Designing a minibinder for an excisionase family DNA binding protein

A tyrosine on one of the target's helices is the landmark of this site, with binder side chains gathered around it. The target is an excisionase family DNA binding protein from Eubacteriales, and we start from a helical minibinder of 91 residues.

Here is the target: MMEMYTVAEVSKKLRVRKSFVYELIYTRRLKALKLSERRIRIPSTALDEFIEKFSEEDEEEKGNYKAAGK

And here is the starting binder: MDREIQEGLDEIMMILADVVMSMEAMEVPMPRRIKRRLERLFREAKELFRGPPSRRKLRRVLRQARKTRAFARAFLRAKRELEAESGLQQQ

Folding the sequences together gives this model.
């Protein structure tokens, strides 16, 4: 069973403004479904994937940053 | 209060997302003119978020975003009609 979130719900979960959630969709960093002209839904799996990728990129950057900074 | 600016920025970004999702759903490559307009609108929206707010600039950018969405919808409608019309029913 997969949960579906609204943009407002994702905004609250990530503690960001709605415009930022729309930006993530626009840049294709967050997958979303358009069920109708007024119904955008974000699957819970898409949100989990976004969070996982963000954590992975952050660790890689920190590793490279530390190795470069002597 | 910046409620008008916040709601306007939310709508601008919603429009940008809507156009991208609509093109993806139809498996249509984005025309260059639409892509350039979206990129310009995105940059202008970020300037409104970062700098001092301007109602005049907000209204102009929002109008341009709505025009871009209308153009994109007309383009997709025309493609859908041409594909539906063009070959399955003429014998």
């Amino acid at each position: 069973m997969m949960e579906m979130y609204t943009v407002a719900e994702v905004s609250k979960k990530l503690r960001v403004r709605k415009s930022f959630v729309y930006e993530l969709i626009y840049t294709r960093r967050l997958k979303a479904l358009k069920l109708s002209e007024r119904r955008i839904r974000i699957p819970s799996t898409a949100l989990d994937e976004f969070i996982e990728k963000f954590s992975e990129e952050d660790e890689e950057e920190k590793g490279n940053y530390k190795a470069a900074g002597k | 209060m910046d409620r008008e600016i916040q709601e306007g920025l939310d709508e601008i970004m919603m429009i940008l997302a809507d156009v991208v999702m609509s093109m993806e759903a139809m498996e249509v490559p984005m025309p260059r003119r639409i892509k350039r307009r979206l990129e310009r609108l995105f940059r202008e929206a970020k300037e409104l978020f970062r700098g001092p707010p301007s109602r005049r600039k907000l209204r102009r950018v929002l109008r341009q975003a709505r025009k871009t969405r209308a153009f994109a919808r007309a383009f997709l409608r025309a493609k859908r009609e041409l594909e539906a019309e063009s070959g399955l029913q003429q014998q």

Every structure and binding effect we discuss is computed, and none is measured.

Our landmark is the target's Tyr26, which meets the binder's Leu16, Val20, Leu38 and Phe42. The binder's first helix also lies across the target's Tyr22 and Ile25 and reaches Lys34 on a strand, while its second helix faces the target's Glu23. Each round alters the parent sequence, meaning the best design so far, and is judged against it.

We begin with M21L, and the predicted effect is positive. This residue on the binder's first helix nestles among the target's Ile25, Ala32, Lys34 and Ile40. Leucine keeps the same neighbors as methionine, so the contacts alone do not explain the gain. Perhaps a branched, less flexible side chain settles more easily into this largely hydrophobic patch. Leu21 enters the parent sequence.

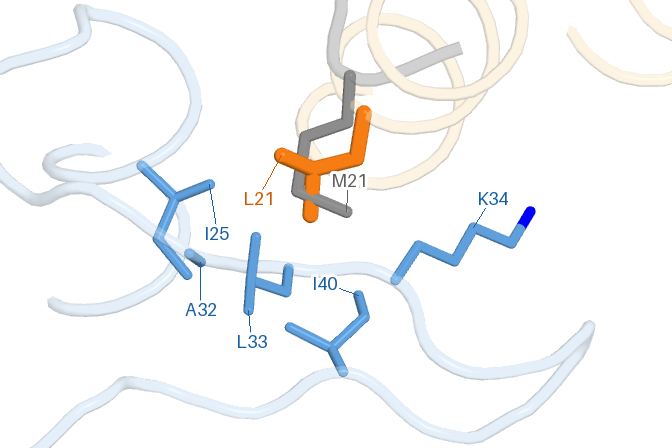
M21L beside the target's Ile25, Ala32, Lys34 and Ile40, with the old side chain gray, the new one orange and target residues blue. The close-ups each come from a single predicted structure, whose polar contacts are dashed; the text goes by what most predictions agree on, which may be fewer bonds.

Round two is L9F+L16Y+E24Q+F49K, which is far less likely to bind, by the model. In the parent, Leu16 rests against the target's Tyr26, Leu9 and Glu24 graze the target's Ser19 and Arg28, and Phe49 has no lasting partner. The variant cannot be placed reliably on the target. Crowding near Tyr26 is conceivable, but we cannot single out a substitution, and the parent stays.

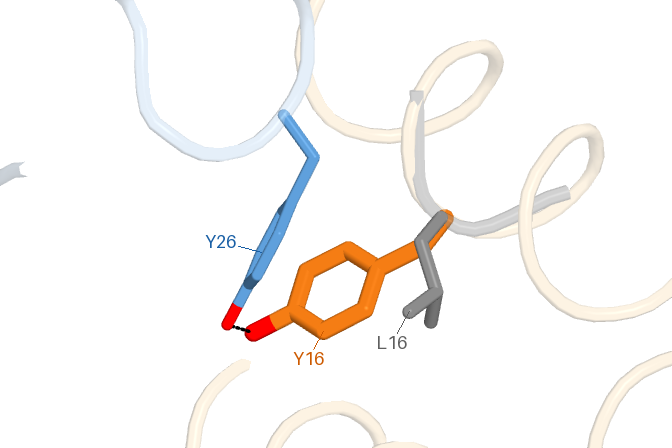
L16Y next to the target's Tyr26.

With M13F, predicted binding is essentially unchanged. Met13, on the first helix, covers the target's Ser19, Tyr22 and Glu23. The phenylalanine gives up Tyr22, and the binder's Gln6 loses its hydrogen bond to the target's Arg17, while the second helix picks up contacts with the target's Thr27, Glu23 and Arg17. These shifts may cancel. We keep methionine.

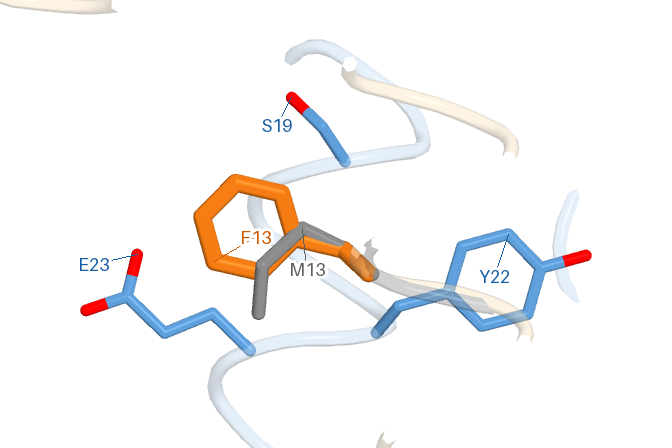
M13F with the target's Ser19, Tyr22 and Glu23.

Next comes S22G, and the predicted effect is neutral. The binder's Ser22 hydrogen bonds to the target's Lys34, whereas glycine only brushes it. That bond seems to be worth little, perhaps because water can satisfy both partners equally well. Serine remains for now.

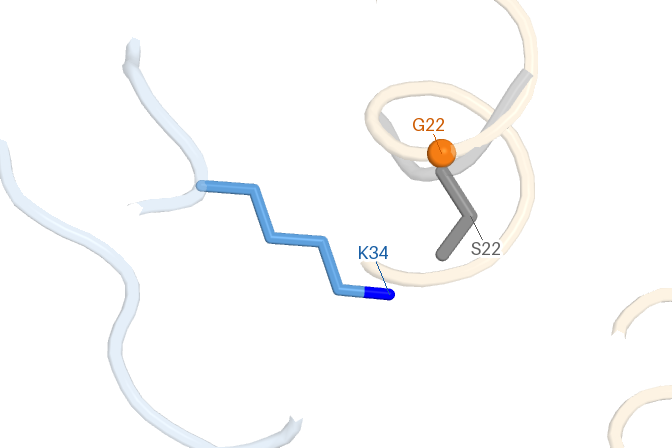
S22G near the target's Lys34.

K46R makes no appreciable difference to modelled binding. From the binder's second helix, arginine forms the same salt bridge to the target's Glu23 as lysine does. Either positive side chain appears to serve, and Lys46 stays.

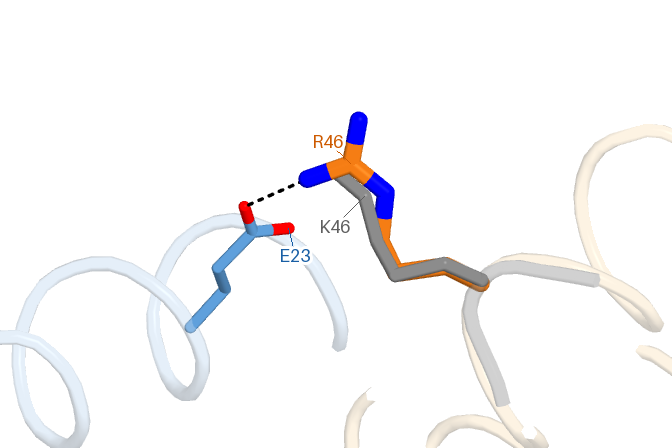
K46R facing the target's Glu23.

In round six, M14F+D18N+F42I+F49I is predicted to diminish binding sharply. The parent's Met14 leans on the target's Tyr22, its Asp18 forms a salt bridge with the target's Lys34, and its Phe42 lies against the target's Glu23 and Tyr26. The substitutions remove a charge and reshape hydrophobic side chains on both helices, and no dependable complex emerges. Without one, the cause stays open. We discard the set.

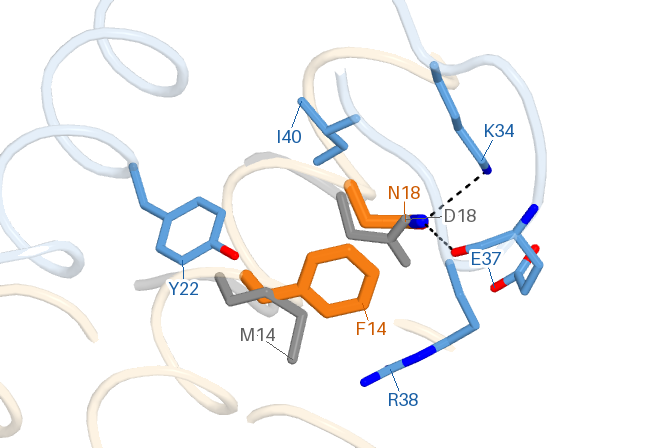
D18N and M14F with the target's Tyr22, Lys34, Glu37, Arg38 and Ile40.

L38A leaves the design about as likely to bind, by the model. On the binder's second helix, even alanine still touches the target's Tyr26, so leucine's extra bulk is apparently dispensable. With nothing gained, the parent keeps leucine.

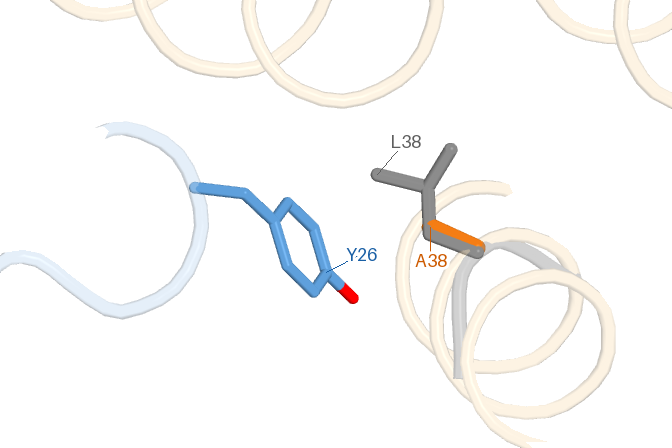
L38A beside the target's Tyr26.

Now consider I5M+F42Y+R69E+E81R, which is predicted to boost binding. The binder's Tyr42 preserves the phenylalanine's contacts and adds a hydrogen bond to the target's Glu23. On the third helix, Arg69 had no regular partner, but Glu69 forms a salt bridge with the target's Arg38. The binder's Glu11 and Met14 now engage that arginine too, and its Arg73 is no longer close to the like-charged Lys34 of the target. Binder positions 5 and 81 remain out of contact. Better charge matching around Arg38 is a plausible reason, though this round isolates nothing. All four substitutions carry forward.

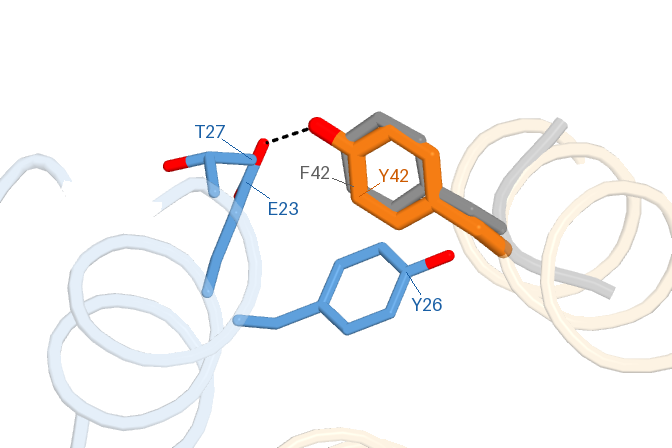
F42Y with the target's Glu23, Tyr26 and Thr27.

For M14F+D18H+E39Q+E69W, the predicted effect is negative. The binder's Phe14 extends to the target's Ile40, and Gln39 skims the target's Tyr26 as glutamate did. His18, however, loses the salt bridge to the target's Lys34 and shifts its hydrogen bond from the backbone of Arg38 to that of Glu37. Trp69 gives up the salt bridge to the target's Arg38. The lost charge pairs may outweigh the added packing, and the parent stands.

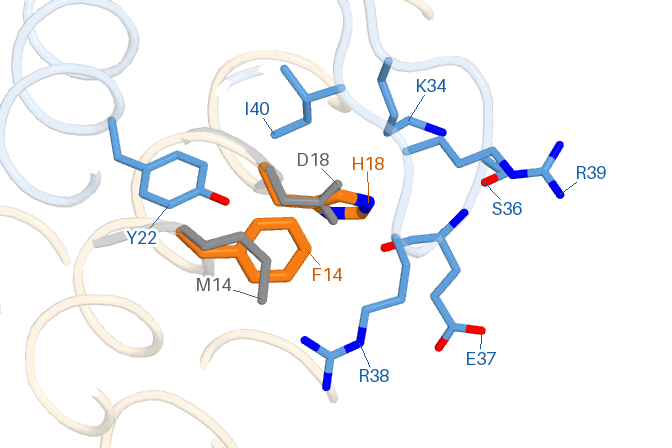
D18H and M14F among the target's Tyr22, Lys34, Glu37, Arg38 and Ile40.

Round ten, L9V+M14V+D18Y+Y42R, has a strongly negative predicted effect. The binder's Val9 and Val14 retain their predecessors' neighbors, and Arg42 trades a hydrogen bond for a salt bridge with the target's Glu23. Tyr18 touches the target's Lys34 and Glu37 but has neither aspartate's salt bridge nor its bond to the backbone of the target's Arg38. That loss is a suspect, as is placing two valines, which are poor helix formers, in the first helix. Nothing is kept.

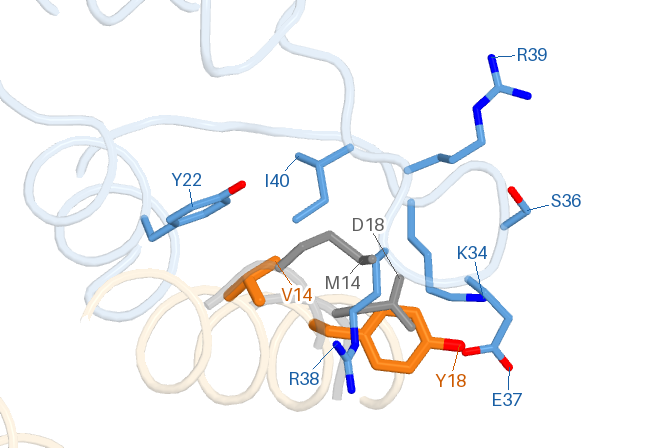
D18Y and M14V near the target's Tyr22, Lys34, Glu37 and Arg38.

Reversing an earlier substitution with Y42F leaves predicted binding about level. The hydrogen bond to the target's Glu23 disappears, while the ring still lies against Glu23 and Tyr26. So the hydroxyl seems optional, and probably does not account for round eight's gain. Tyr42 stays in the parent.

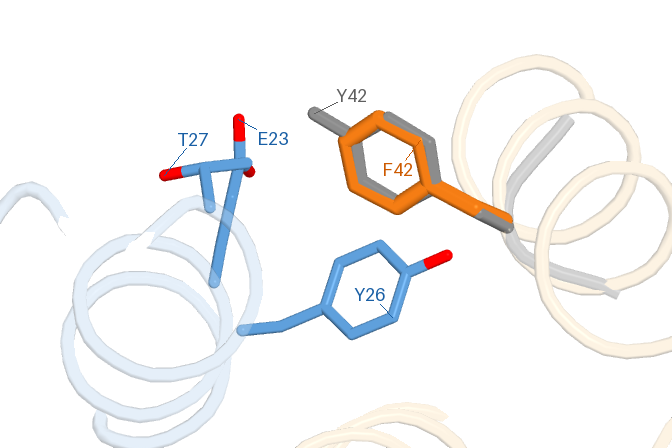
Y42F with the target's Glu23, Tyr26 and Thr27.

D18L+V20A+L38I+Y42T makes the design much less likely to bind, by the model. The binder's Leu18 touches the target's Lys34, Arg38 and Ile40, but cannot supply aspartate's polar bonds. Ala20, Ile38 and Thr42 all still reach the target's Tyr26, the threonine with a hydrogen bond, although it loses the target's Glu23. Both the missing charge and thinner cover around Tyr26 could contribute. We retain the parent.

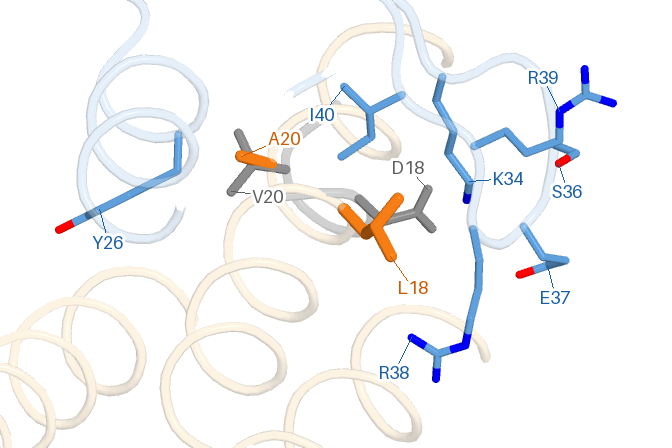
D18L and V20A with the target's Tyr26, Lys34, Arg38 and Ile40.

Round thirteen brings M13Y+S22G+F49E+Q89P, and the model finds it more likely to bind. The binder's Tyr13 covers the target's Ser19, Tyr22 and Glu23, just as methionine did. Gly22 drops the hydrogen bond to the target's Lys34, a change that was neutral alone. Glu49 replaces a glancing contact with the target's Arg17 by an approach to the like-charged Glu23, and Pro89 sits in a loop without a partner. These contacts offer no clear explanation for the gain. The whole set joins the parent sequence.

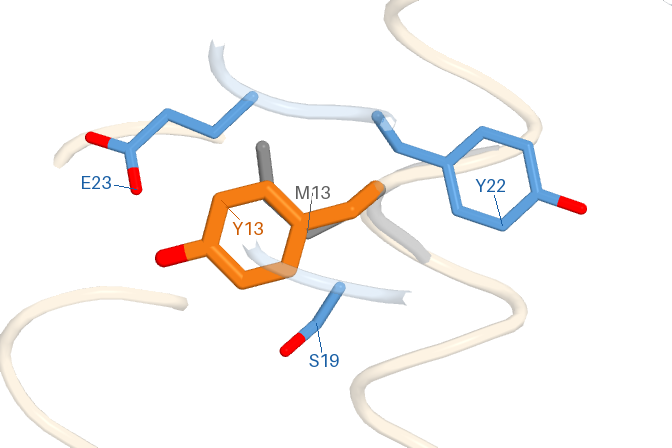
M13Y against the target's Ser19, Tyr22 and Glu23.

M5I has no notable predicted effect. Neither side chain, near the start of the binder's first helix, holds a contact with the target, which suggests that methionine was a passenger in round eight. We leave it in place.

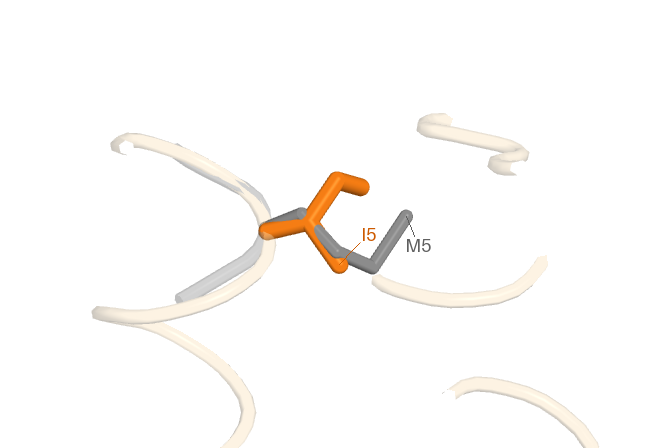
M5I, with no target residue close enough to draw.

With L16V+A17L+E49R+E69P, predicted binding is greatly diminished. The binder's Val16 still meets the target's Tyr26, and Leu17 adds that ring to alanine's partners, Tyr22 and Ile25. Arg49 even gains a salt bridge to the target's Glu23 and a hydrogen bond to Ser19. But Pro69 loses the salt bridge to the target's Arg38, and the binder's Asp10 loses its bond to the backbone of the target's Ser19. Leucine may wedge the helices apart, and proline may disrupt the binder's third helix. The parent is unchanged.

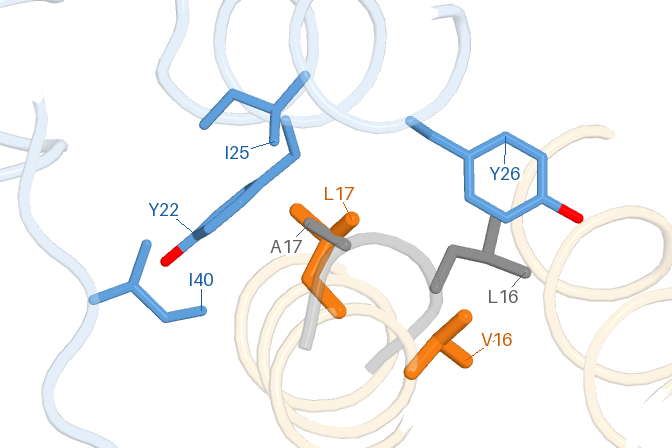
A17L and L16V with the target's Tyr22, Ile25, Tyr26 and Ile40.

Y13F comes out about even in predicted binding. Phenylalanine keeps the contacts with the target's Ser19, Tyr22 and Glu23, so this hydroxyl also looks unnecessary. Together with round three, that suggests binder position 13 accepts several bulky side chains. Tyrosine remains.

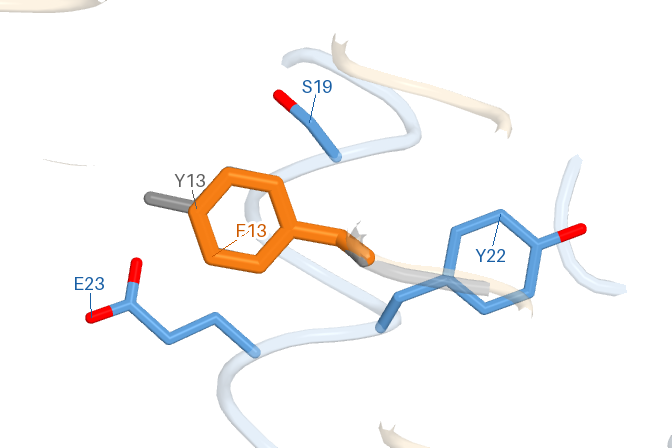
Y13F beside the target's Ser19, Tyr22 and Glu23.

L21Y is predicted to diminish binding. The tyrosine hydrogen bonds to the backbone of the target's Ile25 and still touches Ala32, but loses leucine's contacts with Lys34 and Ile40. The binder's Ala17 also parts from the target's Tyr22. The ring seems too large to sit where leucine and methionine fit, so we keep Leu21.

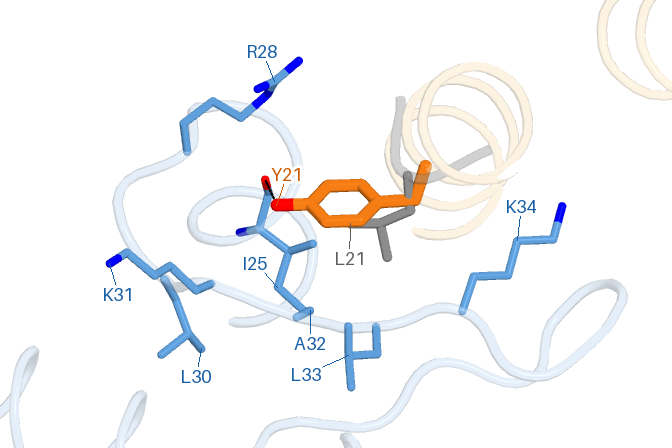
L21Y among the target's Ile25, Arg28, Ala32 and Lys34.

The best design overall is therefore the one from round thirteen, carrying I5M+M13Y+M21L+S22G+F42Y+F49E+R69E+E81R+Q89P. By the model, it is far more likely to bind than the starting design, and its interface is predicted with confidence.

Its sequence is: MDREMQEGLDEIYMILADVVLGMEAMEVPMPRRIKRRLERLYREAKELERGPPSRRKLRRVLRQARKTEAFARAFLRAKRRLEAESGLPQQ

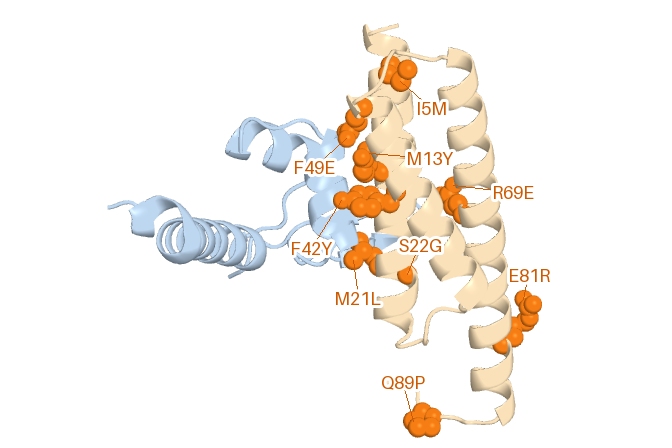
The final complex, with the target pale blue, the binder pale orange and side chains that differ from the start as orange spheres.

So what does this target want? The predictions favor a medium aliphatic side chain at binder position 21, against the target's Ile25, Ala32 and Ile40. Leucine there is the only gain traced to a single substitution. They also favor acidic partners for the target's basic residues: Asp18 for Lys34, and Glu11 and Glu69 for Arg38. Every variant that replaces Asp18 or Glu69 fares worse, though always alongside other substitutions.

Along the target's helix, the favored design places Met14 and a small Ala17 against Tyr22, and Leu16, Val20 and an aromatic residue at binder position 42 around Tyr26. Binder position 13 takes methionine or an aromatic ring, position 46 takes lysine or arginine opposite the target's Glu23, and positions 22 and 38 tolerate smaller residues.

The predictions argue against tyrosine at binder position 21 and, more tentatively, against extra bulk at 17, proline at 69 and removing the acidic partners. Side-chain hydrogen bonds from binder positions 22 and 42 appear dispensable, so the model seems to reward a close fit and matched charges more than an extra hydroxyl.